# Editing a minibinder against a Treponema MarR-family regulator

The starting design was a helical minibinder of 86 residues that lay with its first and third helices against a MarR-family DNA-binding transcriptional regulator from Treponema. Nothing was assayed: all structures and effects on binding were a model's predictions.

Target sequence: MIYDQNSILSLISHIHSQSQNFLQKKLSALGLTKLATSHGNILFCLSRTKSLSLSELSQKINRDKSTTTALVKKLEQSGLVEQKKDPHDSRKKQIQLTQKGSQYNEKTNDLSNELMQNSWKNFTVQEKTQLVSLLNKLSANLEE

Starting design: SADDMMMELFNLMEKAEDLLEEYKKDKKKDGKKIKKKIKKVLKKVKKARREMFITYPEPVISDGQIPLNILEFQQNAEDIMEEINQ

The two are predicted to dock like this:
Amino acid sequence: MIYDQNSILSLISHIHSQSQNFLQKKLSALGLTKLATSHGNILFCLSRTKSLSLSELSQKINRDKSTTTALVKKLEQSGLVEQKKDPHDSRKKQIQLTQKGSQYNEKTNDLSNELMQNSWKNFTVQEKTQLVSLLNKLSANLEE
Amino acid sequence: SADDMMMELFNLMEKAEDLLEEYKKDKKKDGKKIKKKIKKVLKKVKKARREMFITYPEPVISDGQIPLNILEFQQNAEDIMEEINQ
């Protein structure tokens, strides 16, 4: 290993670059891009509840209905969600993931899990705790 | 629960991003006030994220998976802080 205590900051930078390259390479190979936070929030909510009304989704993401409508429309245009009218009240809409949206969640969640598992491969719980503690100590020393 | 913590993180991060957009639109008039609000929300993001991973240190959260956005929120918060300090 060419890194030592005198090159610790270079090692930290290298590890960060490695994680970014891993994500970019995997996303590109799948033909996917990262979602904005607001879009990811909606996909997360719909992954946990198969169908939500606009009002229910608005409450879960803590947004007003007009903002929620605009976000849902954008995701619908991207093919990730769909809106269906309530069979008993055509003024109400039910929002759910499309198959493309479900696959996006599944594939990106698998990438997230793969990155975390690879990062900690062959680490014990004690090693993980100690590494995080020592890095926080280093970080605190660099604050002024 | 883990789902509740992840939902809170999404909501906090969205609030920080909304405030950043507002900051960019009106730096001259209310920029200092908006900047202070951004810093306060970003402290909450960092605290909430740390508490989530202390409580659930394994990557297996909510059906064994963590949304990709969640993994990147610490870096996103730092990017916002850097932008408002320019």
């Amino acid at each position: 290993m060419i890194y030592d205590q005198n090159s610790i900051l270079s090692l930290i930078s290298h590890i960060h670059s490695q994680s970014q390259n891993f994500l970019q390479k995997k996303l590109s190979a799948l033909g996917l891009t990262k979602l904005a936070t607001s879009h990811g929030n909606i996909l997360f909510c719909l992954s946990r509840t198969k169908s939500l009304s606009l009002s229910e989704l608005s409450q879960k993401i803590n947004r007003d209905k007009s903002t929620t409508t605009a976000l849902v429309k954008k995701l619908e245009q991207s093919g990730l969600v769909e809106q269906k009218k309530d069979p008993h009240d055509s003024r109400k809409k039910q929002i759910q993931l499309t198959q493309k949206g479900s696959q996006y969640n599944e594939k990106t969640n698998d990438l997230s899990n793969e990155l975390m598992q690879n990062s900690w491969k062959n680490f014990t719980v004690q090693e993980k705790t100690q590494l995080v503690s020592l890095l926080n100590k280093l970080s605190a020393n660099l604050e002024e | 629960s883990a789902d509740d913590m992840m939902m809170e993180l999404f909501n906090l991060m969205e609030k920080a991003e909304d405030l950043l957009e507002e900051y960019k639109k009106d730096k001259k008039k209310d920029g200092k006030k908006i900047k202070k609000k951004i810093k306060k929300v970003l402290k909450k993001v960092k605290k909430a994220r740390r508490e989530m991973f202390i409580t659930y240190p394994e990557p297996v959260i909510s059906d064994g998976q963590i949304p990709l956005n969640i993994l990147e929120f610490q870096q996103n918060a730092e990017d916002i802080m850097e932008e408002i300090n320019q």

On the binder's first helix, Asp3, Met6, Met7 and Phe10 gathered around target Phe44, while Glu14 and Asp18 paired with target Arg63. On its third helix, Leu68 rested against target Leu23, Leu27 and Thr108. Each step edited the parent, meaning the best binder so far, and was compared with it.

## 1. Positions 3, 6 and 68

The first step put glutamate in place of Asp3, tyrosine in place of Met6 and histidine in place of Leu68. The first two had touched target Phe44, and the leucine a largely nonpolar patch. Computed binding fell sharply, and no reliable complex emerged. Polar histidine may have suited that patch poorly, but no edit was isolated.

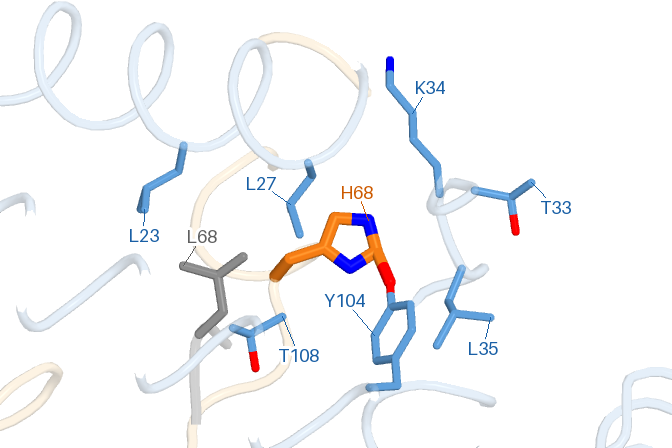
Histidine (orange) in place of Leu68 (gray), with target residues including Leu23, Leu27 and Thr108 in blue. Dashes in these pictures mark polar contacts in a single prediction; the text counts only contacts that most of the models share.

## 2. Positions 6, 14 and 50

Leucine went in place of Met6, threonine in place of Glu14 and leucine in place of Arg50. Met6 had touched target Phe44, Glu14 had bonded to target Asn41 and Arg63, and Arg50 had no lasting partner. The design came out behind in the prediction. Leu6 kept its contact, but the short, neutral Thr14 made neither bond, a plausible cause.

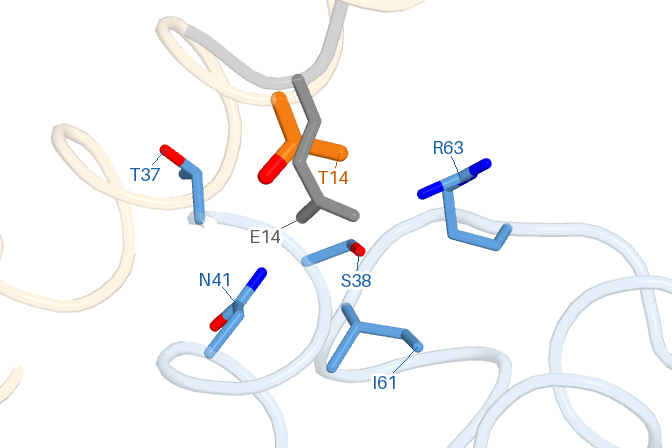
Threonine in place of Glu14, with target Ser38, Asn41 and Arg63.

## 3. Positions 67, 72 and 73

The third helix took leucine in place of Pro67, tryptophan in place of Glu72 and leucine in place of Phe73. Their target partners had included Phe44, Lys34 and Thr37, respectively. Computed binding held about level. The binder shifted, bringing Leu67 to target Leu23 and Trp72 to target Leu35 through Thr37 and Gly40. New packing perhaps offset the lost salt bridge to target Lys34.

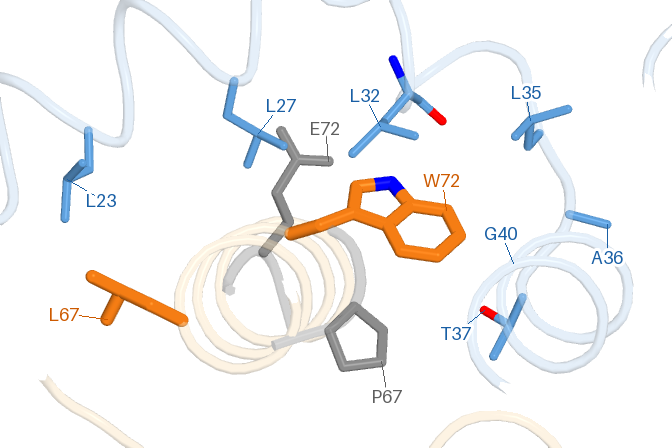
Tryptophan in place of Glu72 and leucine in place of Pro67, old binder overlaid on the new placement, with target Leu23 and Thr37.

## 4. Position 66

Serine was tried in place of Ile66, whose backbone had hydrogen-bonded to target Ser112. The variant came out far behind in the prediction and could not be placed reliably. Serine can make the same backbone bond, so that contact did not explain the loss.

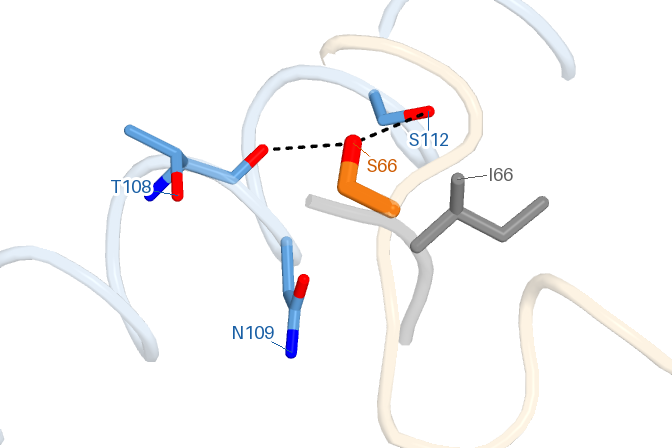
Serine in place of Ile66, with target Thr108, Asn109 and Ser112.

## 5. Positions 10, 11 and 68

This step combined leucine in place of Phe10, valine in place of Asn11 and histidine in place of Leu68. Phe10 had covered target Gly40, Asn41 and Phe44, Asn11 had bonded to target Asn41, and Leu68 had occupied the nonpolar patch. Computed binding dropped steeply, leaving the arrangement uncertain. Both helices may have lost important packing.

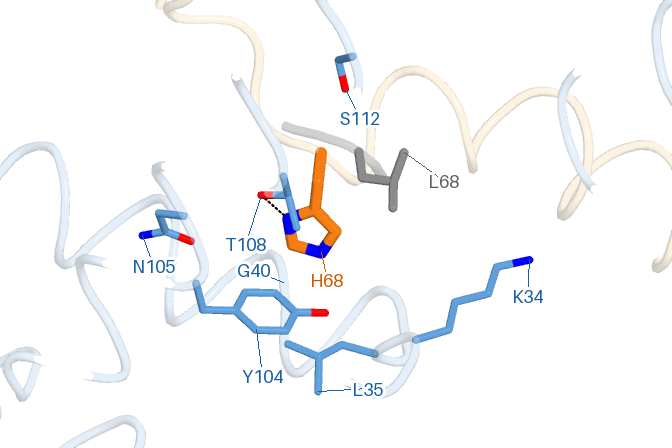
Histidine in place of Leu68, with target Leu35, Tyr104 and Thr108.

## 6. Positions 7, 65 and 67

Glutamine went in place of Met7, leucine in place of Gln65 and alanine in place of Pro67. Met7 had touched target Phe44, Cys45 and Lys60; Gln65, target Asn109 and Asp110; and Pro67, target Phe44. The design came out ahead in the prediction and became the parent, carrying all three edits forward.

The binder resettled, with Gln7 hydrogen-bonding to target Asn41 and Leu65 lying against target Phe44, Asn105, Thr108 and Asn109. Ala67 made little contact, but the binder's Gly64 backbone bonded to target Asn109 and Ser112, and its Ile66 reached target Phe44. The start of the third helix probably sat better, though no single edit could be credited.

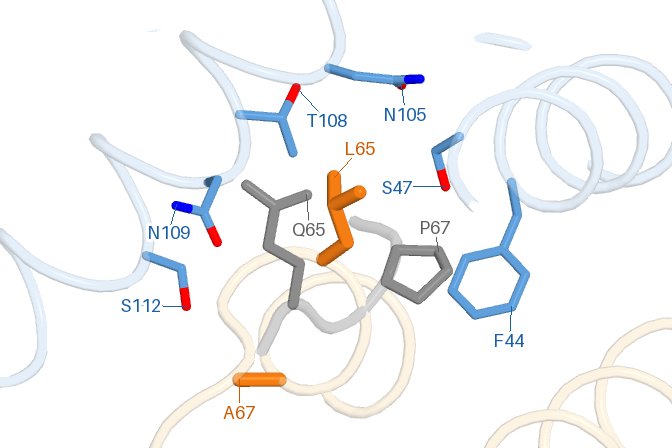
Leucine in place of Gln65 and alanine in place of Pro67, old binder overlaid on the new placement, with target Phe44 and Asn109.

## 7. Positions 3, 68 and 72

The new parent received glycine in place of Asp3, methionine in place of Leu68 and arginine in place of Glu72. The acids had paired with target Arg48 and Lys34, and the leucine had touched target Leu23 and Thr108. Computed binding went down a long way. Met68 still occupied the patch, but both salt bridges vanished, suggesting that lost charge pairing contributed.

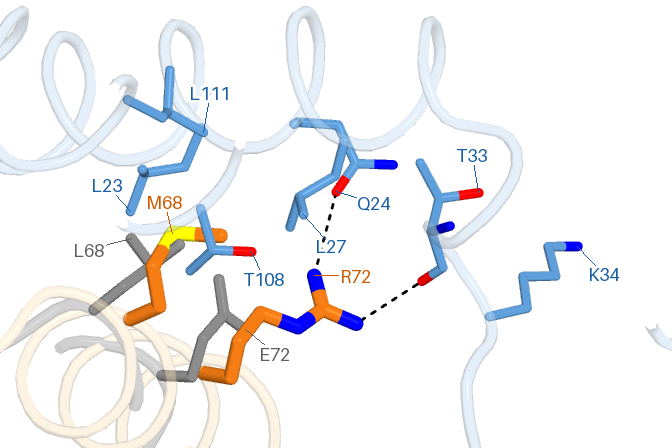
Methionine in place of Leu68 and arginine in place of Glu72, with target Leu23, Leu27 and Lys34.

## 8. Position 72

Proline stood in place of Glu72, the partner of target Lys34. The prediction put this design far behind. Pro72 only grazed the target, and the binder's Gly64 and Leu65 each lost a backbone bond. Proline lacks the amide hydrogen a helix uses, so distortion likely compounded the missing salt bridge.

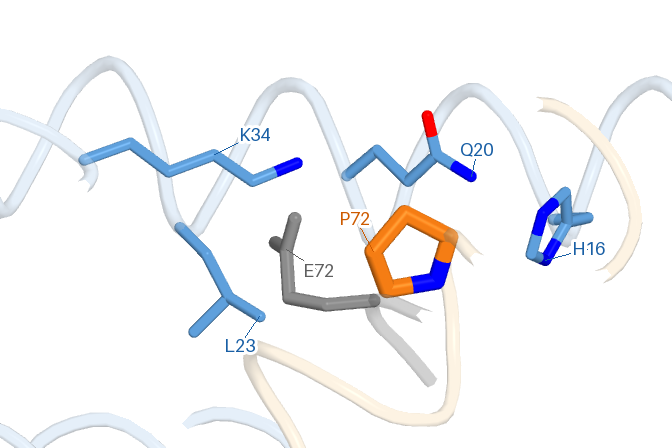
Proline in place of Glu72, with target Gln20 and Lys34.

## 9. Position 69

The edit was methionine in place of Asn69, which had only brushed target Phe44. Computed binding went down. Met69 reached target Gly40 and its neighbours gained packing, but losses elsewhere included the bond from binder Gly64 to target Ser112. The longer side chain may have nudged the helix off its seat.

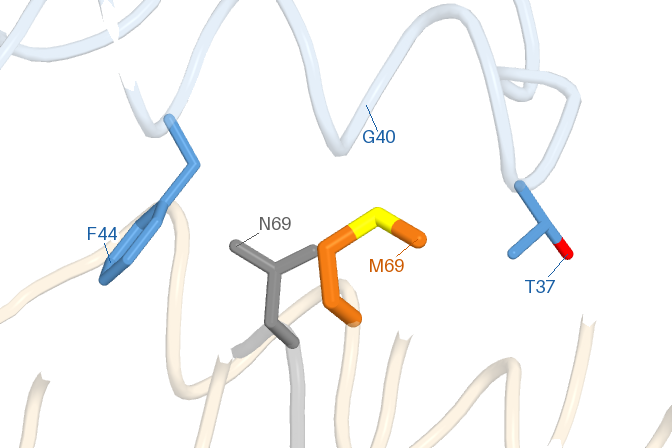
Methionine in place of Asn69, with target Thr37, Gly40 and Phe44.

## 10. Positions 3, 6 and 63

Glutamine in place of Asp3 came with tyrosine in place of Met6 and serine in place of the loop residue Asp63. Both aspartates had paired with target Arg48, and Met6 had touched target Phe44. The variant fell far behind in the prediction, with no dependable placement. Removing the charges or crowding the site with tyrosine could each have been responsible.

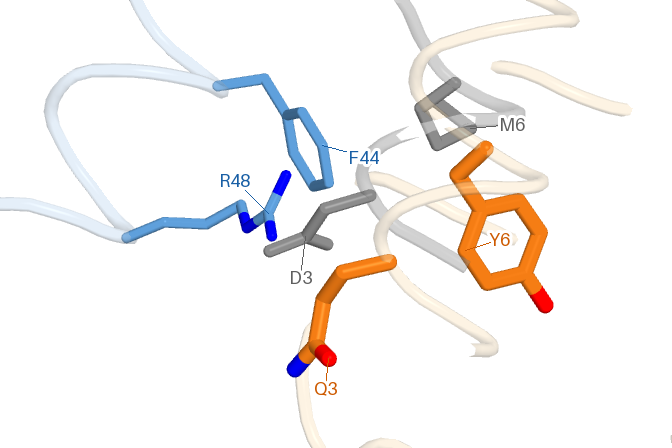
Glutamine in place of Asp3 and tyrosine in place of Met6, with target Phe44 and Arg48.

## 11. Position 10

Threonine went in place of Phe10, whose ring had lain across target Gly40, Asn41 and Phe44. Computed binding plunged, and the model settled on no clear complex. A small polar side chain probably could not cover the helix surface that glycine leaves open.

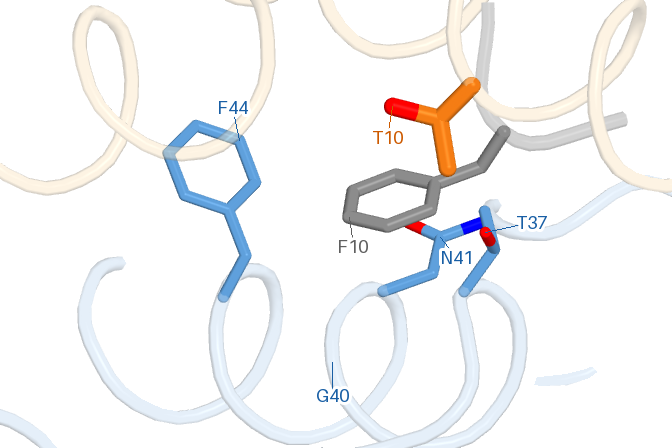
Threonine in place of Phe10, with target Gly40, Asn41 and Phe44.

## 12. Position 68

Phenylalanine went in place of Leu68, which had touched target Leu23 and Thr108. Computed binding went up, and this design became the parent. The ring met target Leu27 and Thr108, while binder Leu71 took over target Leu23. The larger hydrophobic side chain seemed to fill the patch more completely.

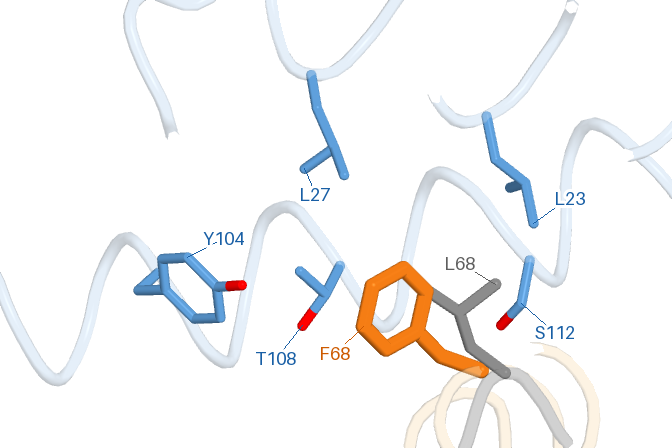
Phenylalanine in place of Leu68, with target Leu23, Leu27 and Thr108.

## 13. Position 11

Glutamine was tried in place of Asn11, which had hydrogen-bonded to the backbone of target Ile61. The prediction hardly moved, and the parent stayed. Gln11 leaned on target Asn62 instead, and a new bond from binder Glu14 to target Ser38 may have balanced the contacts lost.

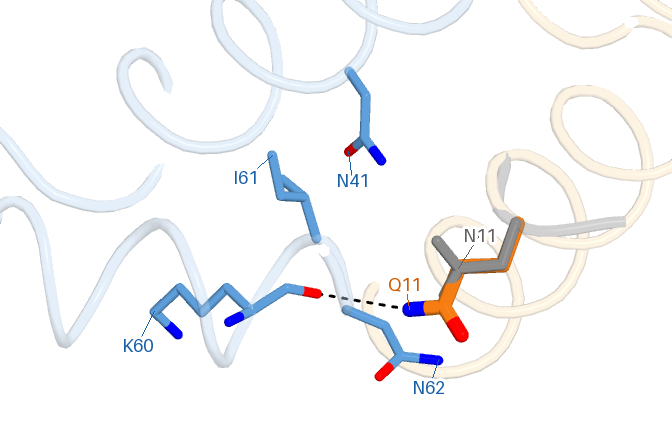
Glutamine in place of Asn11, with target Ile61 and Asn62.

## 14. Positions 65, 69 and 79

This step put glutamine in place of Leu65, tyrosine in place of Asn69 and glutamate in place of Asp79. Leu65 had rested on target Phe44, Asn105 and Asn109, while the others made scant contact. Computed binding was essentially unchanged. Gln65 kept that packing and added hydrogen bonds, Tyr69 bonded to target Gly40, and Glu79 paired with target Lys34. These bonds perhaps only repaid the cost of displacing water.

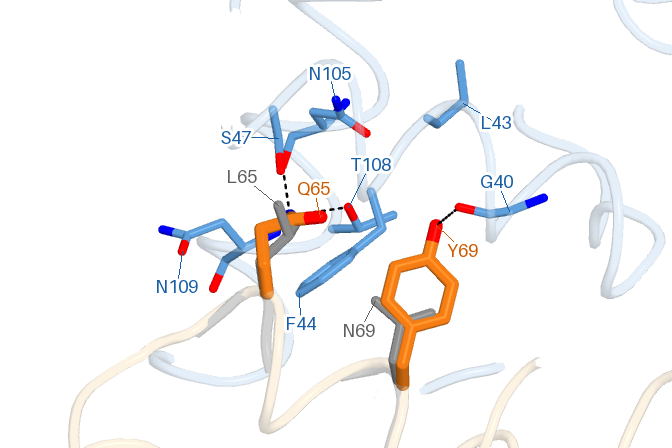
Glutamine in place of Leu65 and tyrosine in place of Asn69, with target Gly40, Phe44 and Asn105.

## 15. Positions 6, 65 and 66

The edits were tyrosine in place of Met6, glutamate in place of Leu65 and arginine in place of Ile66. All three old residues had touched target Phe44. The design came out far behind in the prediction, without a trustworthy structure. Charges and extra bulk likely disrupted the nonpolar cluster around that ring.

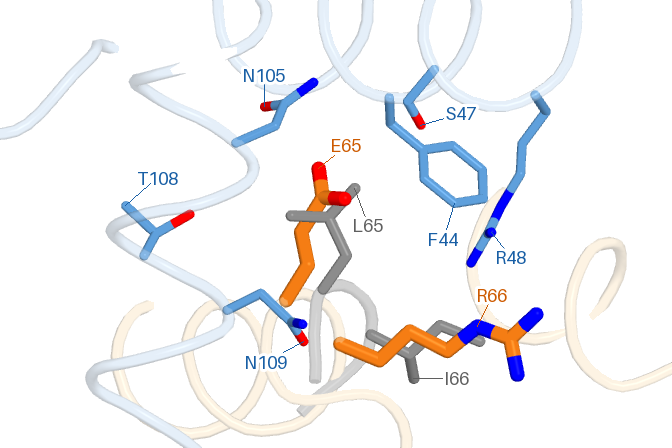
Glutamate in place of Leu65 and arginine in place of Ile66, with target Phe44 and Arg48.

## 16. Position 78

Histidine stood in place of Glu78, which had hydrogen-bonded to target His16. The design roughly tied with the parent in the prediction. His78 found no steady partner, suggesting that the bond had contributed little.

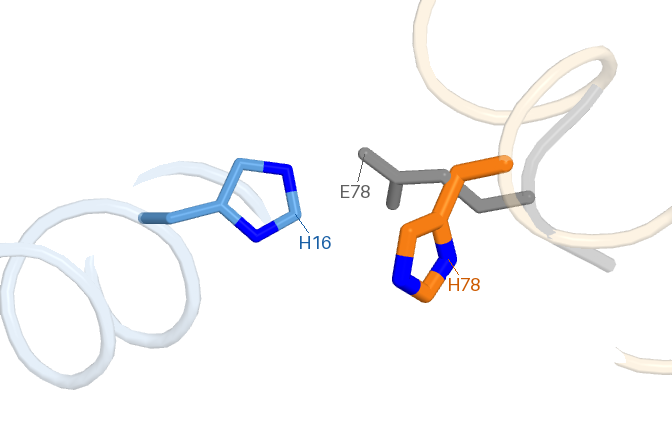
Histidine in place of Glu78, with target His16.

## 17. Positions 65, 74 and 78

Glutamine in place of Leu65 accompanied serine in place of both Gln74 and Glu78. The leucine had lain against target Phe44, and the others against target His16. Computed binding stayed about the same. Gln65 preserved the packing while the serines largely let go, so the His16 edge of the target again appeared dispensable.

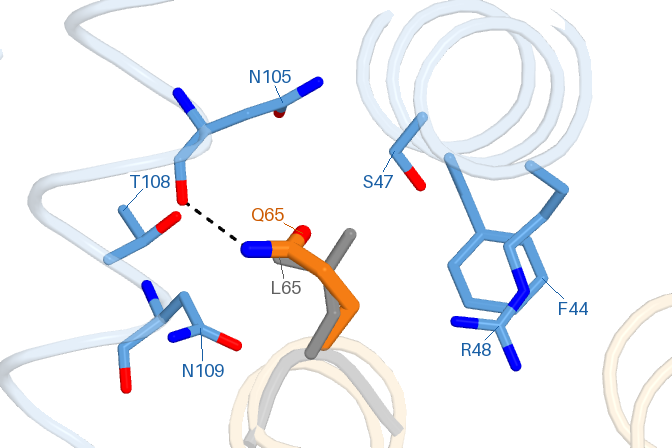
Glutamine in place of Leu65, with target Phe44, Asn105 and Asn109.

## 18. Position 65

The sole edit was glutamine in place of Leu65, which had touched target Phe44, Asn105 and Asn109. Neither design came out clearly ahead in the prediction. Gln65 kept those contacts and hydrogen-bonded to target Asn105 and Thr108. Since this restored the starting residue, leucine was probably not essential to the gain in step 6.

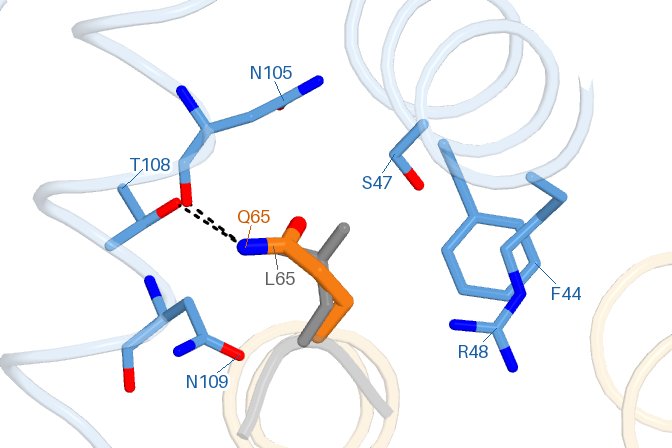
Glutamine in place of Leu65, with target Phe44, Asn105 and Thr108.

## 19. Positions 10, 72 and 78

Tyrosine went in place of Phe10, valine in place of Glu72 and tyrosine in place of Glu78. Phe10 had covered target Thr37, Gly40, Asn41 and Phe44, and the acids had bonded to target Lys34 and His16. Computed binding remained about level. Tyr10 kept the ring's contacts and bonded to the backbone of target Gly40, Val72 leaned on target Lys34, and Tyr78 made little contact. Retaining the aromatic ring probably preserved the fit.

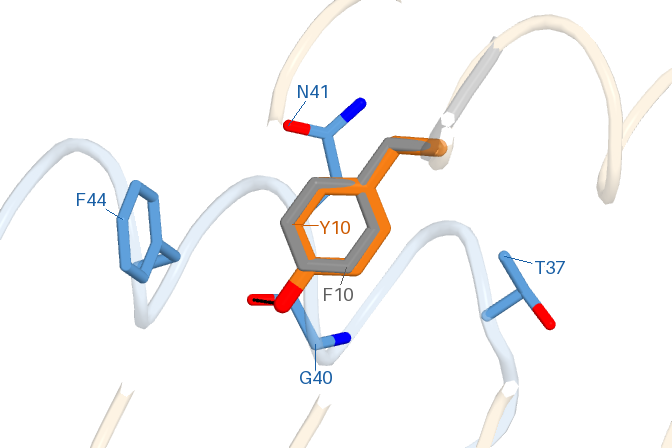
Tyrosine in place of Phe10, with target Thr37, Gly40, Asn41 and Phe44.

## The final design and what the target wanted

The best design came from step 12 and finished far ahead of the start in the prediction, with a confidently modelled interface. It carried glutamine in place of Met7, leucine in place of Gln65, alanine in place of Pro67 and phenylalanine in place of Leu68.

Final design: SADDMMQELFNLMEKAEDLLEEYKKDKKKDGKKIKKKIKKVLKKVKKARREMFITYPEPVISDGLIAFNILEFQQNAEDIMEEINQ

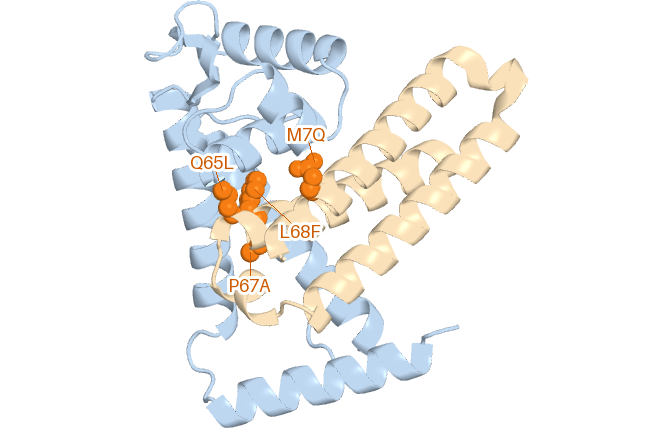
The final complex, with the target pale blue, the binder pale orange and side chains changed from the start as orange spheres.

The predictions favored two aromatic anchors on the binder: phenylalanine or tyrosine at position 10, over target Gly40 and Phe44, and phenylalanine at 68, against target Leu27 and Thr108. They also favored keeping Ile66, with leucine or glutamine at 65. Acids at binder positions 3, 14 and 63, facing target Arg48 and Arg63, looked useful, though that evidence came only from combined edits. Binder positions 74 and 78 were tolerant, and extra hydrogen bonds did not by themselves raise computed binding.

The predictions argued against threonine at binder position 10, serine at 66, methionine at 69 and proline at 72. Tyrosine at 6, histidine at 68, arginine at 72 and charges at 65 and 66 appeared only in combinations that fell far behind, making them suspects to avoid.